A tryptophan sits in a helix of our target, a Pseudomonas antitoxin, with a phenylalanine and several leucines for company. Charged side chains and a proline-glycine loop fill out the site, where a 90-residue minibinder is designed to dock. Every structure and outcome here comes from computer prediction, with no binding measured in the lab.

The target: MLSSIRDYQPGSQTSEDIWTSLKLPSRGTELFAHIHRGLPFTILDRIANELQVDSESVTKAIQVSTAKLRNRAKAGRFNASESDRLIALVIVYQEAIALFEDDAEAANKWMDSLVPGLDSKRPLEMLGTRVETAAVLDLIGRLERGVLA

The starting binder: MAEEIERFRSLPEETREKKAEEAAKAFAKEIEKAEDEEIRELLERAMKYFFIALLGMEDESMEEKVNELFEQLEEAGYGGLIEKLERILQ

Co-folded model of the target and the binder:
Amino acid sequence: MLSSIRDYQPGSQTSEDIWTSLKLPSRGTELFAHIHRGLPFTILDRIANELQVDSESVTKAIQVSTAKLRNRAKAGRFNASESDRLIALVIVYQEAIALFEDDAEAANKWMDSLVPGLDSKRPLEMLGTRVETAAVLDLIGRLERGVLA
Amino acid sequence: MAEEIERFRSLPEETREKKAEEAAKAFAKEIEKAEDEEIRELLERAMKYFFIALLGMEDESMEEKVNELFEQLEEAGYGGLIEKLERILQ
């Protein structure tokens, strides 16, 4: 009984979490396949809506130029590397939501705030490299569990 | 406490790390001693938002959250911890 219940992860089925809102799997090889195929272009507006920013802020965060954006709109999909950065943004945002105890307003504000622990950079500015993204996630983890952890 | 937090943000990174470590140890000592689960949770939440205010974001609502939690800590008898934190950040 309990092992069957654990296998189904009841919170992931009933929550309005960001993965459900984006119509994406939250983990595993299925998510990897979505990234390699390229996320549909329409995900841009969905992510922007979740973060309560304009779509330009999202495209800037993943470093997609205006010219590339027009090409992606025509193609209907982002490429794999752009999709990877979009997923990294979603992961960072999900961790920020958890940090602020599901206060989406605080998490949204934080994503675009100058963060002292990130050398006064905005989390939205730190998705261009894996090292920067890892630094953001590391800070969130430290804030969540205590600075010494 | 708002003035201390603002001063902290202007300090060199090495000094910020040292003061953050001292503050974290002060919280950890009180959390370790707390036997009441409600009190331990209050200390842990206060520590979380305190470091969010120091390192996570400059934001009035986060400072208000810290003030609210610190008032609860004072009511629970942790005024000494708060005074120590103020001295650490000075």

Residues numbered above 90 are the target's, and the rest are the binder's unless stated otherwise. Binder helix 3 supplies much of the starting interface: K48 pairs with E144, R45 and Y49 meet E101, I52 covers L99 and F100, and the backbones of L55 and G56 hydrogen-bond to G117 and W110. In the following loop, M57 rests against F100, K109 and W110. Each variant is built on and compared with the baseline, the best design so far.

A24V/G56I gives a poorer predicted binder. In helix 2, valine touches L148 just as alanine did. I56 keeps the backbone bond to W110 and reaches L139 and L143, but L55 no longer nestles against G117. The added bulk may nudge helix 3 out of place.

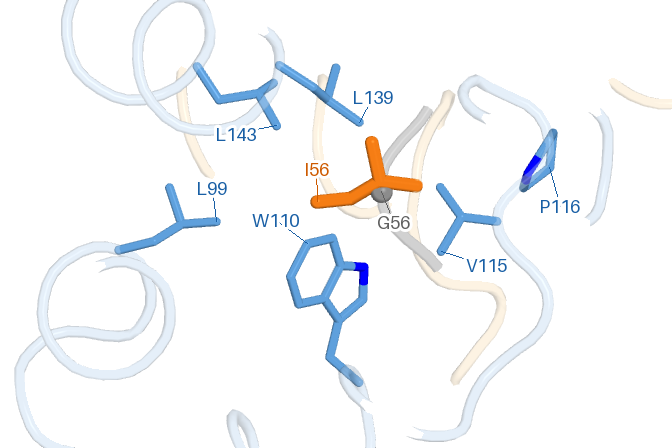
G56I near W110, L139 and L143, with the old side chain gray, the new one orange and target residues blue. Throughout, dashed lines are the polar contacts of just the one model drawn; the text goes by what most predictions agree on, which may be fewer bonds.

A24Y/K48D is a large predicted loss. The binder has no reliable placement, so its new contacts are unknown. K48 had bonded to E144 and the L99 backbone, and aspartate would plausibly be repelled by the glutamates here. A bulky tyrosine beside L148 could also contribute.

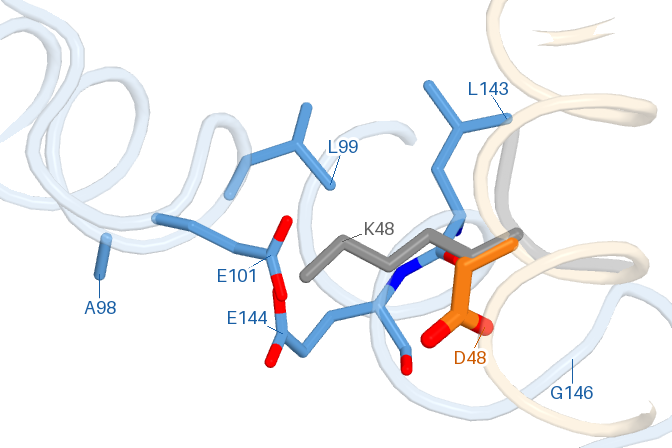
K48D laid onto the earlier design's pose, near L99, E101 and E144.

Y49W/F51L ranks better and becomes the baseline. Both mutations are in helix 3. Tryptophan preserves the hydrogen bond to E101, and its broader ring also reaches F100, while position 51 trades V147 for G146 and L148. New salt bridges join K48 to E101 and E17 to R142. Either mutation could be responsible.

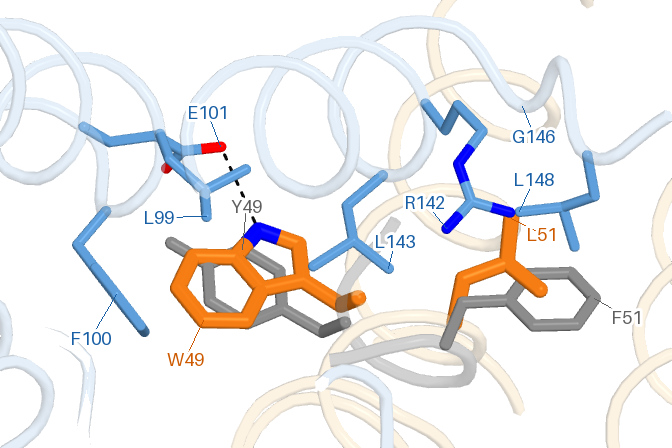
Y49W/F51L with F100, E101, G146 and L148.

R16V/L55N is predicted to be very harmful. Position 16, in helix 2, gives up a faint touch on P116. N55 still bonds to the G117 backbone and finds V115 and W110, but leaves L148. Meanwhile G56 loses its bond to W110, and M57 slips off F100. A polar side chain may sit badly on this greasy surface.

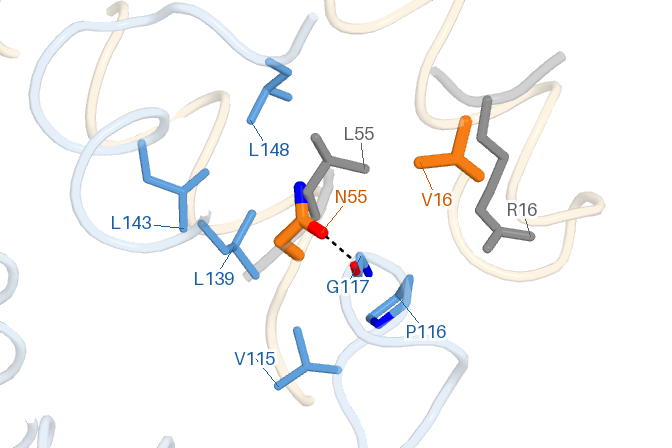
L55N/R16V with V115, P116, G117 and L148.

L51M/G56D also ranks far worse, with no trustworthy docked structure. Methionine replaces the leucine against G146 and L148, and aspartate brings charge to the backbone contact with W110. An acid beside so much nonpolar surface is a plausible culprit, though the two effects can't be separated.

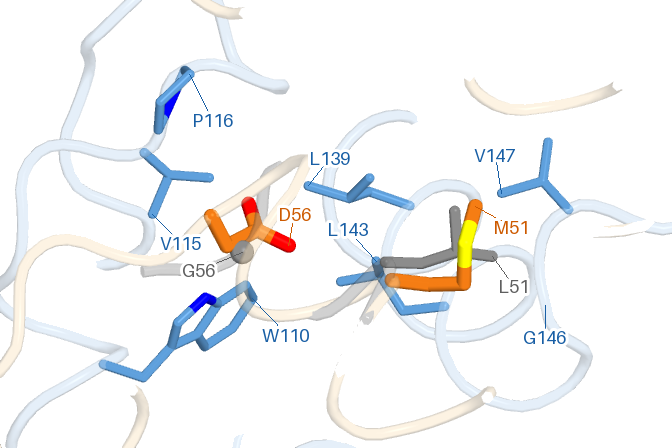
G56D/L51M with W110, L139, L143 and G146.

With R16Y/W49L/M57Y, predicted binding drops sharply. Y16 settles against P116, but L49 has no lasting hold on the target and cannot donate tryptophan's hydrogen bond to E101. Y57 retains only W110, where flexible methionine also reached F100, K109 and S113. The weakened cover on F100 likely matters.

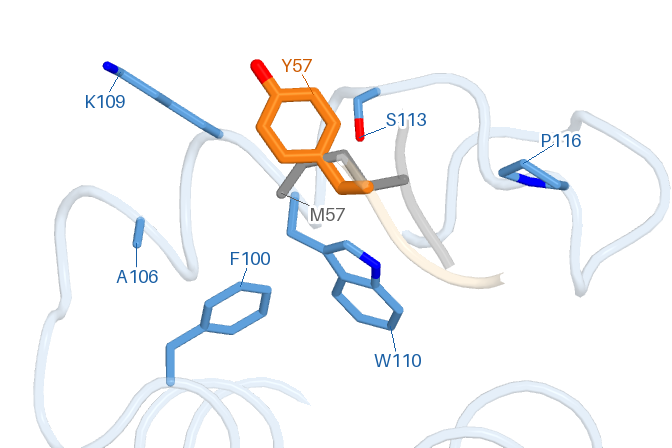
M57Y with F100, K109, W110 and S113.

E13F/E21K/R45K makes a much poorer predicted binder. In helix 2, F13 removes an acid that sat near D119, and K21 leans on L148, both seemingly benign. But K45 only grazes E101, where arginine formed a salt bridge, and K48 lies less snugly there too. Matching arginine's charge may not be enough.

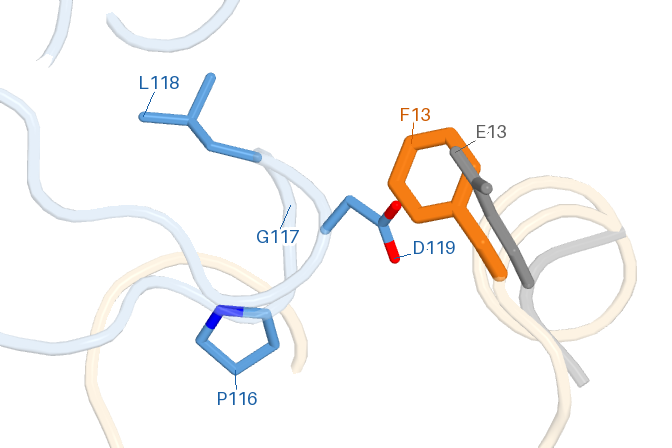
E13F beside G117 and D119.

E17W/E41N is a predicted gain, and both mutations carry forward. Position 17 in helix 2 surrenders its salt bridge to R142, and the indole spreads across G117, R142 and L148. Burying that surface may be worth more than the ion pair. Position 41 has no persistent target contact before or after, so tryptophan is the likelier cause.

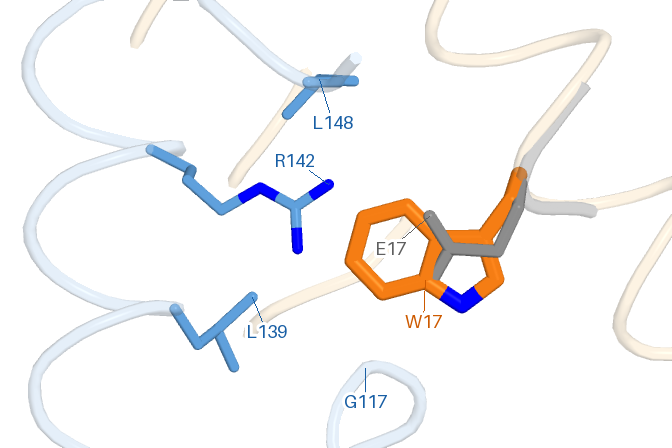
E17W with G117, L139, R142 and L148.

E13L/E21R/M47R is predicted to be helpful, making it the new baseline. L13 lies against D119 without glutamate's like-charge repulsion, and position 21 shifts from A149 to L148. In helix 3, R47 keeps methionine's contact with G146 and adds a hydrogen bond to the R145 backbone. Loop residue E58 also meets P116. No single mutation can claim the gain.

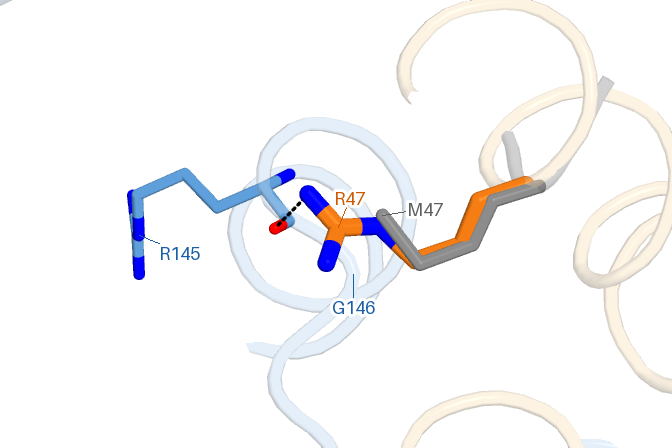
M47R beside R145 and G146.

L13Y/R21A/R45W ranks far worse. Y13 adds a bond to the G117 backbone, while short A21 only skims L148. W45 touches the target's I5 and hydrogen-bonds to E101, but a neutral ring cannot form the salt bridge, which may outweigh the additions.

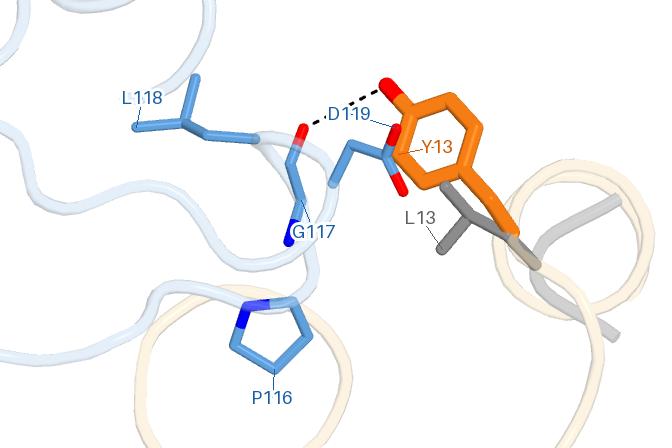
L13Y with P116, G117 and D119.

R21E/L51A is a predicted loss. Glutamate still reaches L148, but A51 touches L143 in place of G146 and L148, and the K48 salt bridge to E144 breaks. Alanine may be too small to keep helix 3 seated as leucine does.

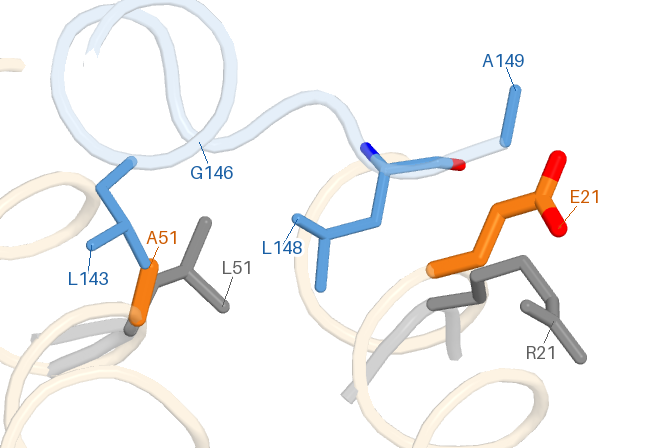
L51A/R21E with L143, G146 and L148.

For W17M/G56D/M57K, the prediction is a steep decline. M17 holds none of tryptophan's contacts, and K57 abandons F100, K109 and W110 for S113. D56 touches W110 and bonds to S113, but the backbone bonds at both 55 and 56 disappear. Two new charges seem a poor match for this hydrophobic patch.

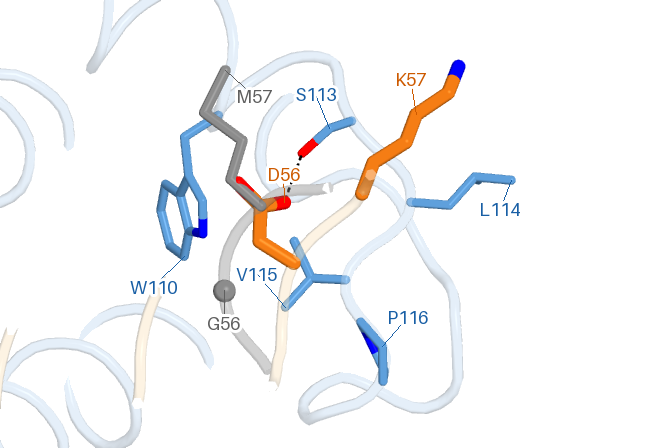
M57K/G56D near W110 and S113, with the old binder laid onto the new pose.

R47Y/I52M/E58D yields a far poorer predicted binder. Y47 bonds to the backbone of V147 instead of R145, M52 adds L143 to isoleucine's contacts, and the shorter D58 hardly reaches P116. In helix 2, W17 leaves G117 and L148, and R21 leaves L148 too, suggesting that changes elsewhere have unsettled that helix.

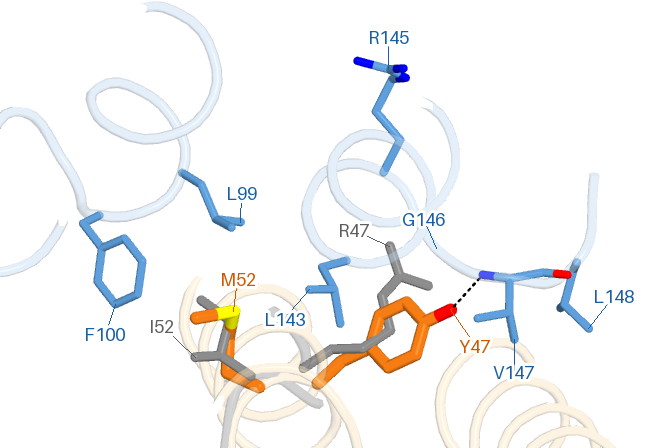
I52M/R47Y with L99, F100, L143, R145 and V147.

R45Y/L51M/D59E is predicted to do serious harm. E59 preserves the loop's salt bridge to K109. Y45 reaches the target's Y8 but offers E101 a hydrogen bond with no charge behind it, and W49 loses its own bond there. M51 merely brushes L143 and G146. Either weakened spot could explain the result.

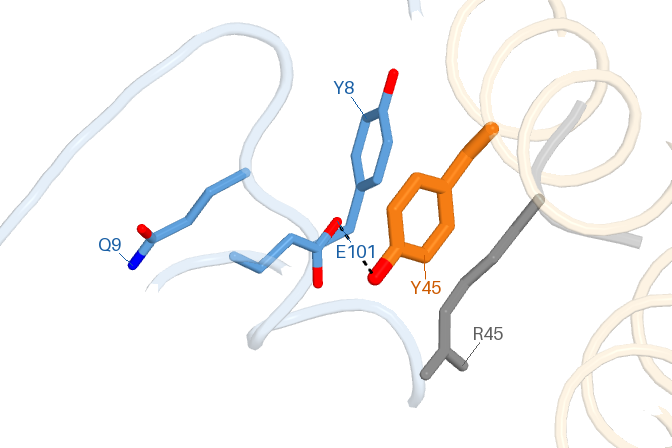
R45Y with the target's Y8, Q9 and E101.

R21M/R45T/E58Q comes out far below the baseline. M21 stays on L148, and Q58 drifts to the edge of P116. Threonine is too short to hold E101, and K48 loosens against both glutamates. New bonds from R16 and W17 to the backbone of P116 and G117 apparently fail to compensate.

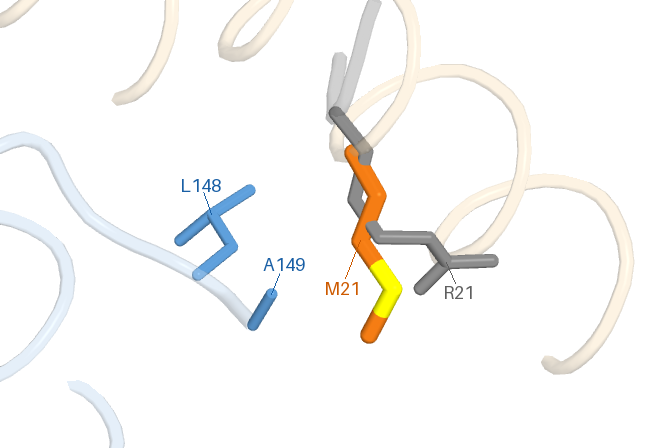
R21M beside L148 and A149.

L54F/L55F brings a large predicted loss. F54 forfeits a slight contact with P116, and F55 loses the backbone bond to G117. K48 also parts with its E144 salt bridge, and L51 with G146. The rings may be too bulky for helix 3 to lie close.

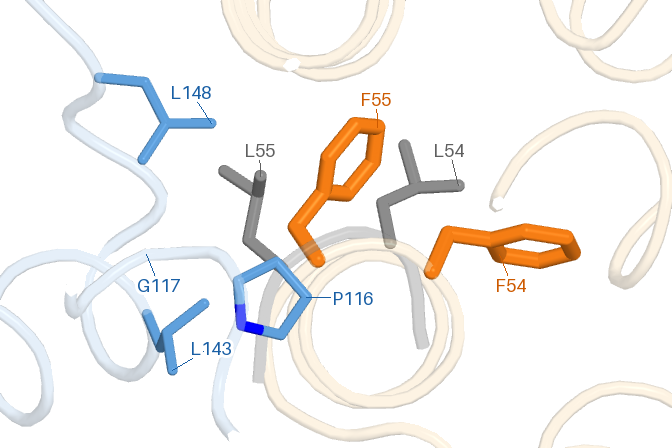
L55F/L54F with P116, G117, L143 and L148.

The best design overall carries E13L/E17W/E21R/E41N/M47R/Y49W/F51L. It is a far better predicted binder than the start, with a confidently modelled interface.

Its sequence: MAEEIERFRSLPLETRWKKAREAAKAFAKEIEKAEDEEIRNLLERARKWFLIALLGMEDESMEEKVNELFEQLEEAGYGGLIEKLERILQ

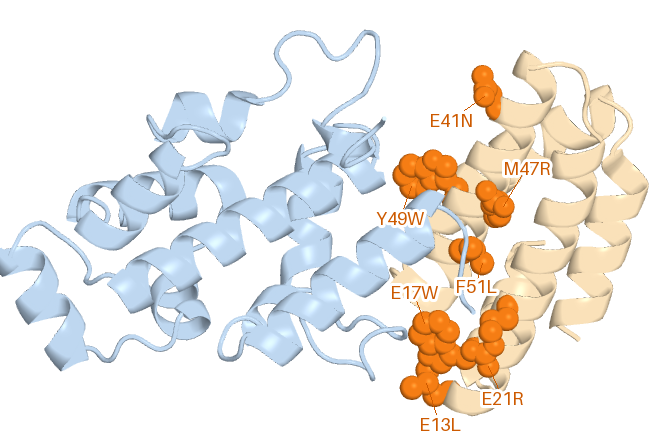
The final complex, with the target pale blue, the binder pale orange and side chains that differ from the start as orange spheres.

So what does this target want? Every variant combined mutations, so the lessons for single positions are inferences. The predictions favor positive charge facing E101 and E144, supplied by R45 and K48. Every replacement of R45, even lysine, belonged to a much poorer variant. They also favor hydrophobic cover over L99 and F100, from W49, I52, M57 and M62, with W49 doubling as a hydrogen-bond donor to E101.

Where helix 3 lies close to the target, the preferred residues are leucine at 51 and 55 and glycine at 56, with the latter two bonding through their backbones to G117 and W110. Around the edges, the predictions favor a broad tryptophan at 17 over R142 and L148, leucine at 13 beside D119, and arginine at 47 reaching the R145 backbone. They weigh against acid at 48, charge at 56 or 57, extra bulk at 54 to 56, and new contacts bought at the expense of the E101 salt bridges.